Mutating a minibinder against a PD-(D/E)XK endonuclease-like protein

The target is a PD-(D/E)XK endonuclease-like domain-containing protein from Oscillospiraceae.

Target sequence: MCPRTRYLLTQSLLQAWLWQYRAADTERAHQDFLRVLRREPTERSKAMQDGIDFEDLVTAECASTSSTDKHKWAAGIEQVAQVVQGGAMQVPLSCRRQVSGVPLLLYGRLDVLKAGEIYDIKFSHRYRSGKYLDSPQHPMYLALCPEAAGFTYLVSDGHDLYQERYTRQDTPPIEETIVDFLHYLDHSQLSEIYFKNWRAR

Starting binder sequence: MKLRRAYISVVSYGPRGIRFLGLEFPVEPDREDEARRLRADPELRARIERAVEEAFGEEEAGSFSYRVERPREEE

All structures and binding outcomes here are computed predictions, not measurements.

Design 1. What do Y7F, S9F, L23I and S65M do to the starting binder? Its Y7 rests on target H187, which L23 grazes. Its S9 and S65 hydrogen-bond to target Y21, and S9 also touches target Y184.

Result: Predicted binding is greatly reduced, with no reliable pose. Losing both serine hydroxyls may contribute. The mutations are dropped, and the starting binder remains the current lead.

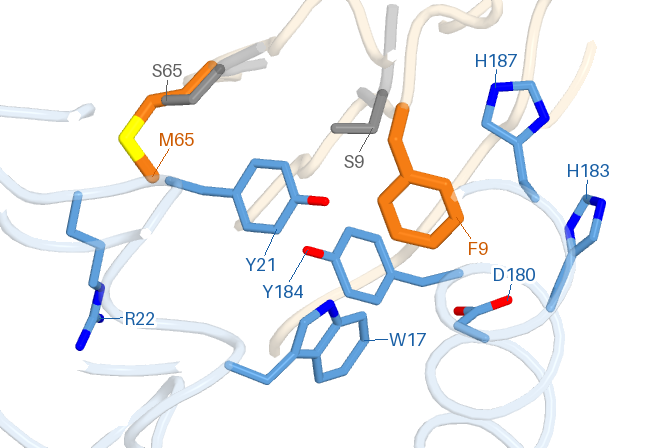
S9F and S65M near target Y21 and Y184, with old side chains gray, new ones orange and target residues blue. Each close-up shows one of several predicted models, with close polar atoms joined by dashes; only those that persist from model to model count as bonds in the text.

Design 2. How do Y13F, E24Y and R67K fare? Binder Y13 touches target D134, binder E24 skims target H187, and binder R67 lies against target Q20, Y21 and H30.

Result: Computed binding goes down, and the binder's placement is uncertain. This combination cannot show which mutation is responsible.

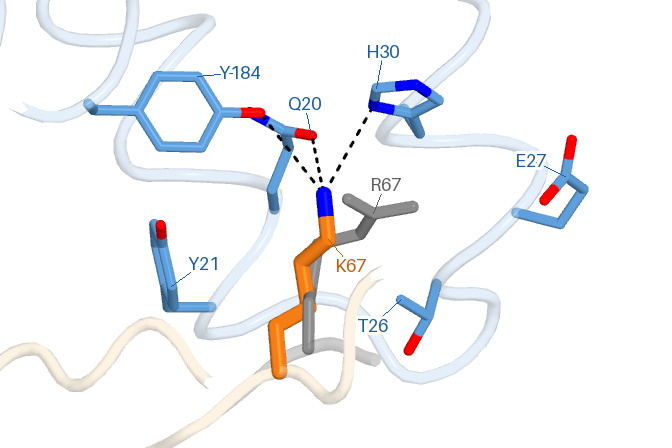
R67K beside target Q20, Y21 and H30.

Design 3. What about R67K alone, which keeps a positive charge against target Q20, Y21 and H30?

Result: The modelled interface deteriorates, leaving no dependable pose. Charge alone seems insufficient, and arginine's longer reach or flat guanidinium group may matter.

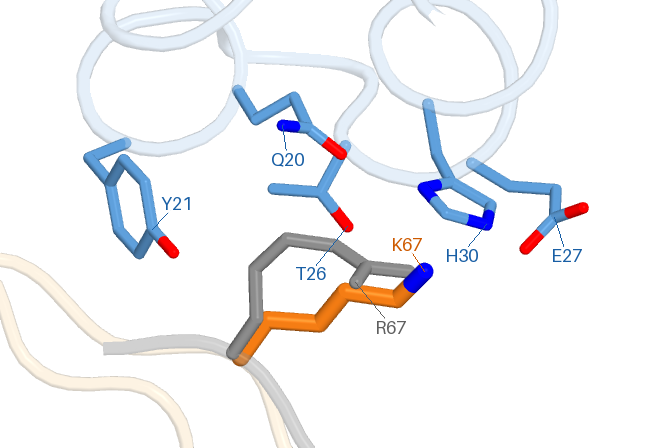
R67K overlaid on the lead's pose, near target Q20, Y21 and H30.

Design 4. What follows from S9I, F20T, R67Y and E69T? Binder S9 and R67 both meet target Y21. Binder F20 covers target D180, H183, Y184 and H187, while E69 brushes target H30, Y184 and S188.

Result: Computed binding drops steeply, without a settled pose. Threonine may be too small to replace the F20 ring, though its effect is not isolated.

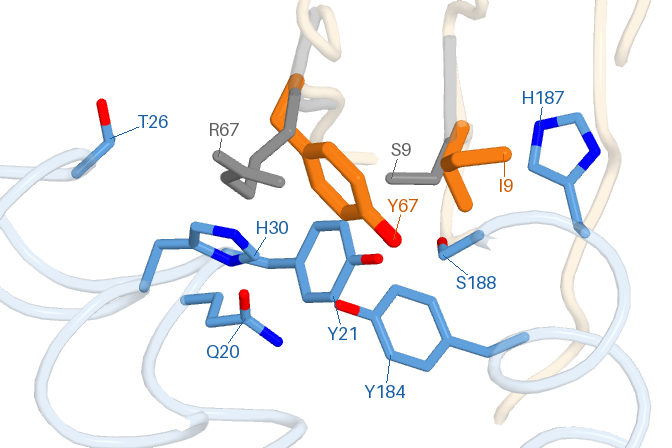
R67Y and S9I overlaid on the lead's pose, near target Y21, H30 and Y184.

Design 5. How does the binder respond to I18E, F20M, L23M and E69D? Its I18 contacts target L18 and D134, and its F20 lies along the helix bearing target Y184. Its L23 and E69 make only marginal contact.

Result: Predicted binding is much reduced, and no clear pose emerges. A glutamate between a leucine and an aspartate is plausibly unfavorable, as is losing the aromatic ring.

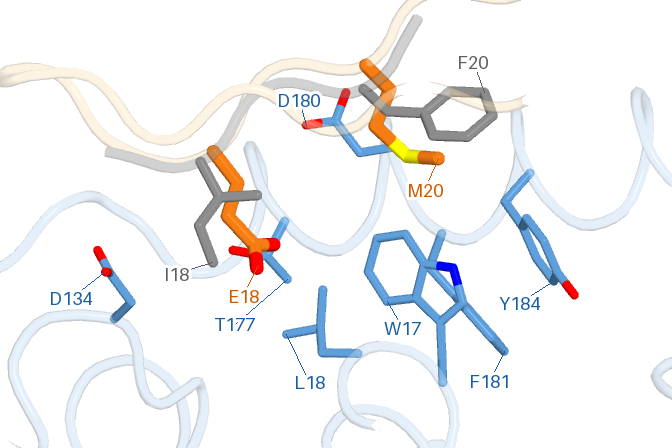
F20M and I18E overlaid on the lead's pose, near target L18, D134 and Y184.

Design 6. What does S65L do alone? The serine touches target Y21 and hydrogen-bonds to its backbone.

Result: The mutation is predicted to weaken binding and leaves the pose uncertain. A likely reason is that leucine's side chain cannot donate that hydrogen bond.

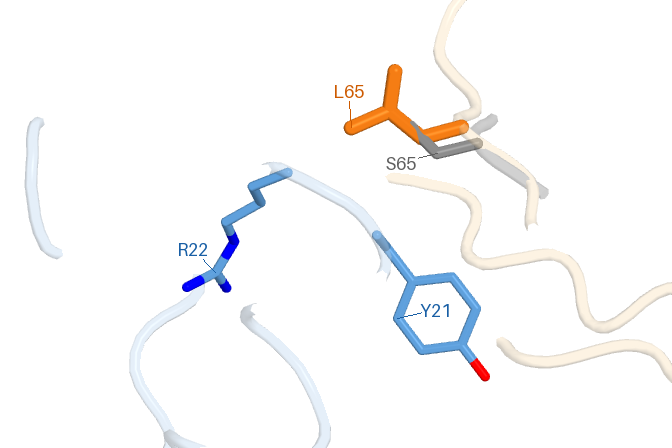
S65L beside target Y21 and R22.

Design 7. What happens with R16I, Y66L and E69D? All three make glancing contacts: R16 with target P172 and E176, Y66 with target Y21, and E69 with target H30, Y184 and S188.

Result: The modelled interface deteriorates sharply, with no trustworthy placement. Such light contacts do not explain so large a loss.

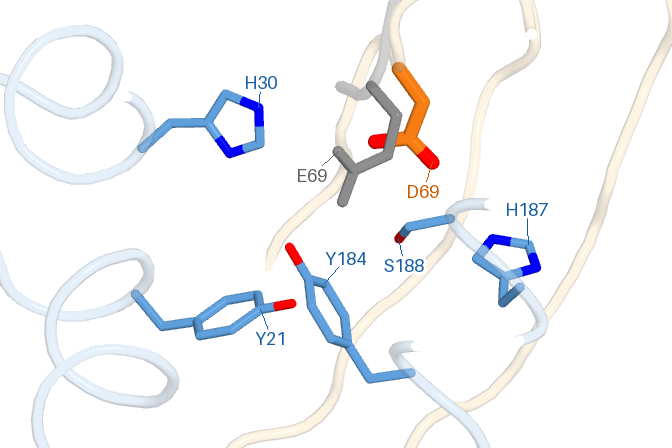
E69D overlaid on the lead's pose, near target H30, Y184 and S188.

Design 8. How do S9M, Y13H, R19H and F20Y work together? Binder S9 bonds to target Y21, and Y13 touches target D134. Binder R19 grazes target D180, to which the F20 backbone hydrogen-bonds.

Result: Computed binding goes down, and the pose is unresolved. Methionine may crowd the serine's site, but any of the four could contribute.

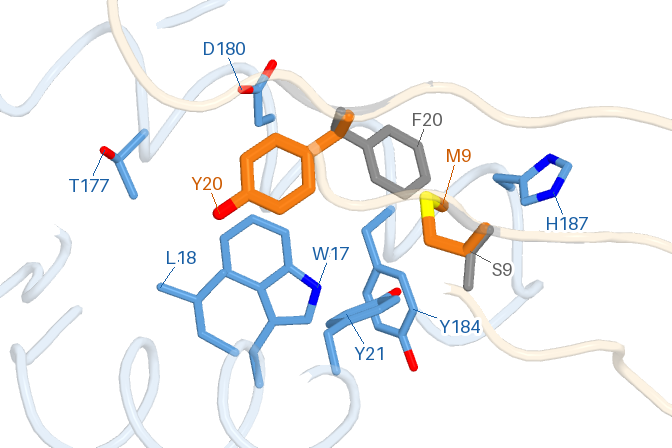
F20Y and S9M overlaid on the lead's pose, near target W17, Y21 and Y184.

Design 9. What is the effect of Y13E, replacing the ring that rests on target D134?

Result: Predicted binding is reduced, with no secure pose. Repulsion between the two carboxylates is a reasonable explanation.

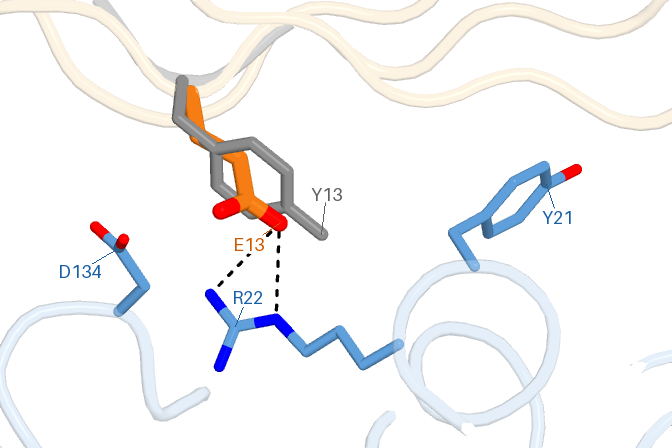
Y13E near target Y21, R22 and D134.

Design 10. What comes of I18L, Y66V and R67E? Binder I18 meets target L18 and D134, Y66 skims target Y21, and R67 leans on target Q20, Y21 and H30.

Result: The set is predicted to weaken binding greatly, and placement is unreliable. Reversing the charge near target E27 is one plausible cause.

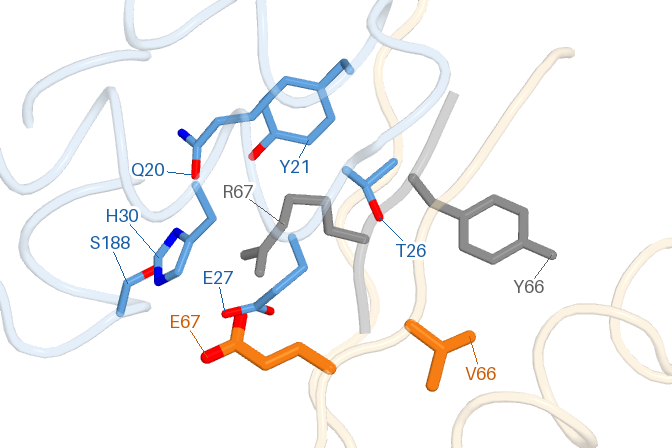
R67E and Y66V overlaid on the lead's pose, near target Y21, E27 and H30.

Design 11. How do F20V, E69A and R70H compare with the current lead? Binder F20 spans target D180, H183, Y184 and H187, whereas binder E69 hardly reaches the target and R70 has no lasting contact.

Result: Computed binding falls a long way, without a convincing pose. Losing the broad F20 ring is again suspect, though not tested alone.

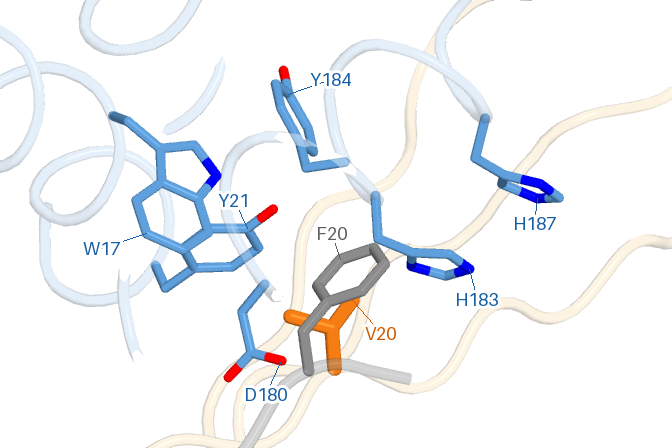
F20V near target D180, H183, Y184 and H187.

Design 12. What does R19F do, given that the arginine only brushes target D180?

Result: Predicted binding is sharply reduced, and the pose becomes doubtful. The slight contact cannot account for this, but longer-range attraction to the acidic target helix might.

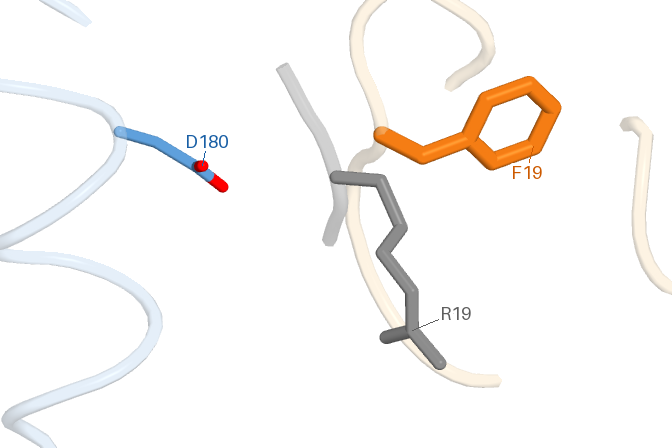
R19F beside target D180.

Design 13. What about L23H, where the leucine lightly touches target H187?

Result: The modelled interface deteriorates severely, with no stable placement. The contacts offer little explanation; perhaps a nonpolar side chain helps hold this binder strand in shape.

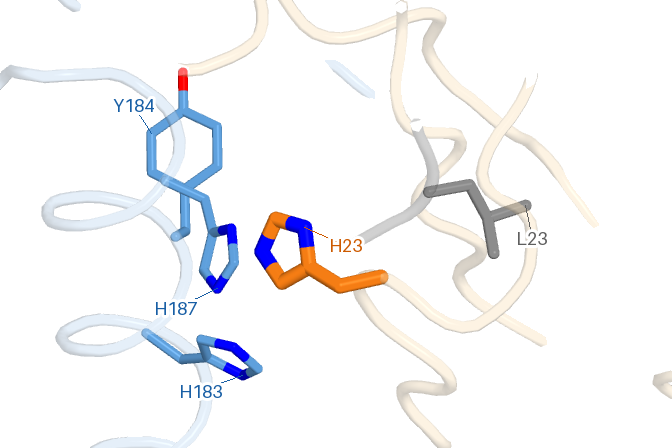
L23H near target H183, Y184 and H187.

Design 14. How do Y7K, I8M, V11P and F20R fare? Binder Y7 and F20 touch target H187, and the I8 backbone hydrogen-bonds to it. Binder V11 sits against target L18 and Y21.

Result: Computed binding goes far down, leaving no credible pose. Proline may disrupt the strand, and two aromatic contacts give way to charged residues. The starting binder is still the current lead.

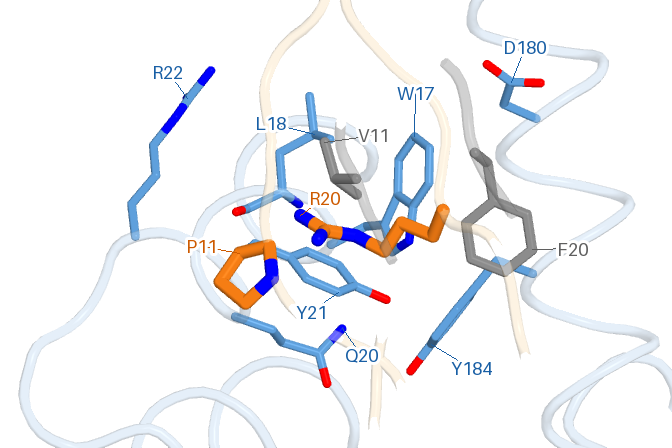
F20R and V11P overlaid on the lead's pose, near target L18, Y21 and Y184.

Design 15. What does P71I do, at a site on the binder's third strand with no persistent target contact?

Result: Predicted binding is greatly improved, and this becomes the current lead. The isoleucine makes no lasting contact either. Elsewhere, the binder's L23 backbone bonds to target H187, its R67 bonds to the backbone of target T26, and its E69 meets target S188, while its R72 stops packing against target Q189. Removing proline may let the strand settle and reseat the binder.

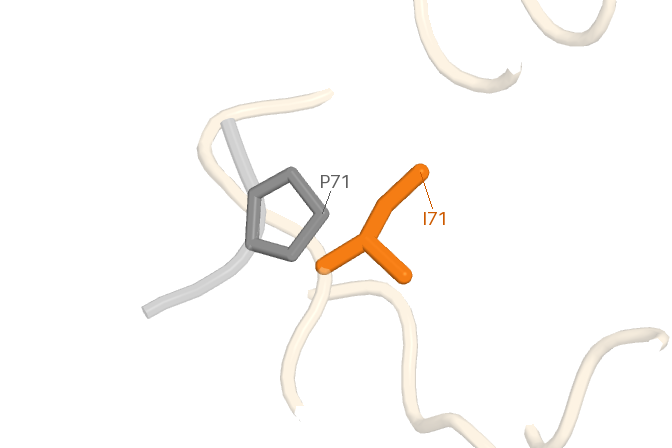
P71I, with no target residue close enough to draw.

Design 16. What happens when V11F is added to this lead, whose valine touches target Y21?

Result: Computed binding goes down, so the mutation is set aside. The ring reaches target W17, Y21 and Y184, and binder R19 and R67 gain salt bridges to target D180 and E27, respectively. However, binder S9 loses its hydrogen bond to target Y21, and binder S65 and R67 lose packing on target Y21 and Q20. The larger ring may unsettle its neighbors.

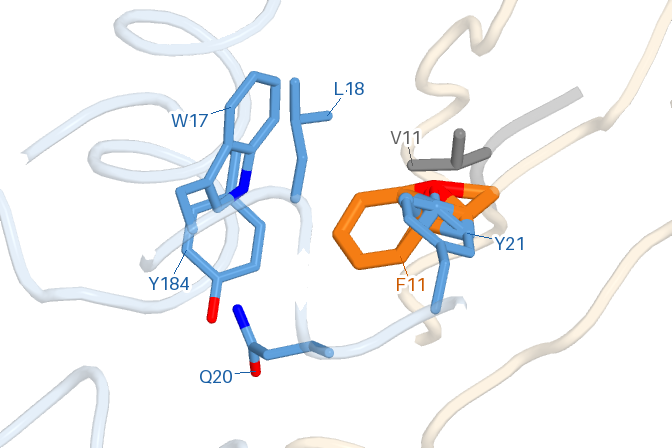
V11F among target W17, Y21 and Y184.

Design 17. What do V11F, Y13K, F20Y and S65K do together? In the current lead, V11 and S65 contact target Y21, Y13 rests on target R22, and F20 covers target D180, H183 and Y184.

Result: The modelled interface improves, and all four are kept. Binder F11 contacts target W17, Q20, Y21 and Y184, K13 forms a salt bridge with target D134, and Y20 adds target W17. Binder K65 hydrogen-bonds to the backbones of target Y21 and A23, while S9 switches from target Y21 to S188. Since V11F alone is unfavorable, its companions apparently accommodate or outweigh it, but none can be credited individually.

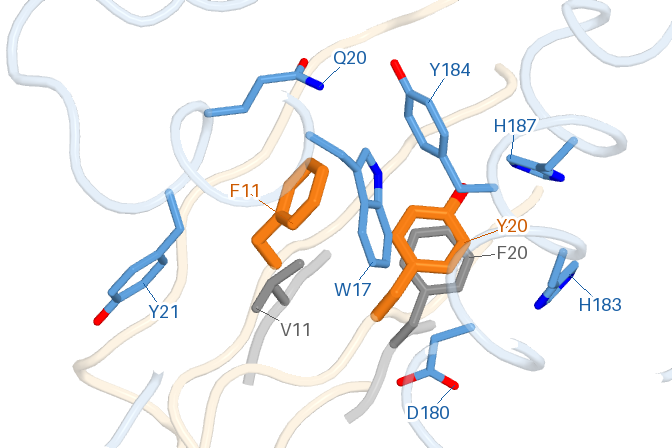
F20Y and V11F among target W17, Y21, D180 and Y184.

Design 18. How do F25H, A40K and E53A affect the current lead? None of these binder sites, one on a strand and two on helices, consistently touches the target.

Result: The trio is predicted to strengthen binding and is retained. The new residues also lack steady contacts, although binder S63 gains a hydrogen bond to target Y21. The effect is presumably indirect, and the contacts do not reveal its source.

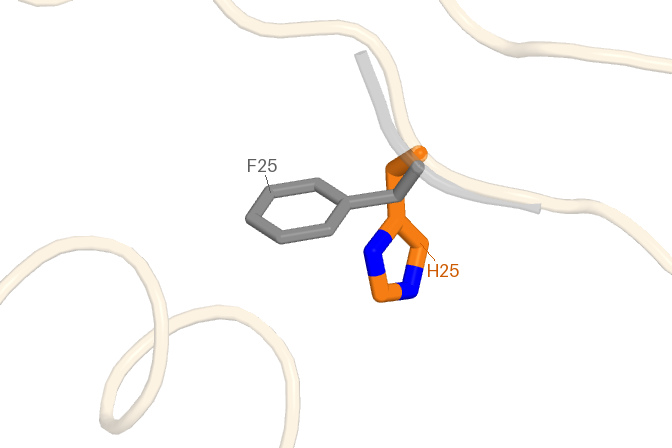
F25H, with no target residue near enough to show.

The best design overall is design 18, which carries V11F, Y13K, F20Y, F25H, A40K, E53A, S65K and P71I. Its interface is confidently modelled, and predicted binding is greatly improved over the start.

Final binder sequence: MKLRRAYISVFSKGPRGIRYLGLEHPVEPDREDEARRLRKDPELRARIERAVAEAFGEEEAGSFKYRVERIREEE

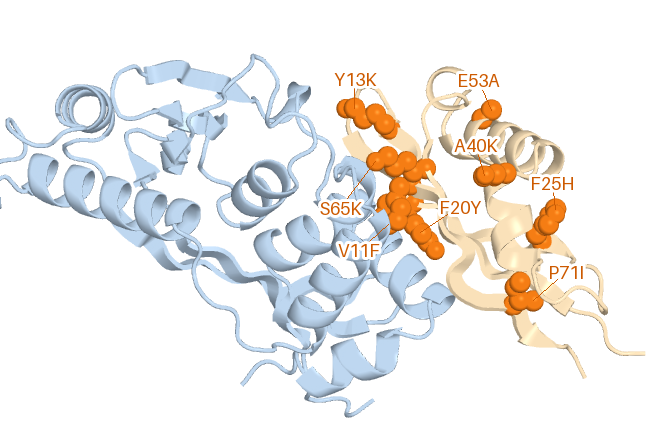
The final complex, with the target pale blue, the binder pale orange and mutated side chains as orange spheres.

Against this target, the predictions favor a sheet presenting aromatic residues at binder positions 11 and 20 to target W17, Y21 and Y184, with nonpolar I18 against target L18. The ring at position 11 is favored only alongside other mutations. Target H187 is held by binder Y7 and the backbones of binder I8 and L23.

Around this core, the models favor positive side chains: binder K13 for target D134, R19 for target E176 and D180, and R67 for target E27 and H30. Position 65 appears to need a hydrogen-bond donor for the backbone of target Y21, and position 71 does much better with isoleucine than proline despite lacking a steady contact. The single mutations argue against glutamate at 13, phenylalanine at 19, histidine at 23, leucine at 65 and even lysine at 67. Nonaromatic residues at 20 also look unfavorable, though that evidence comes only from combinations.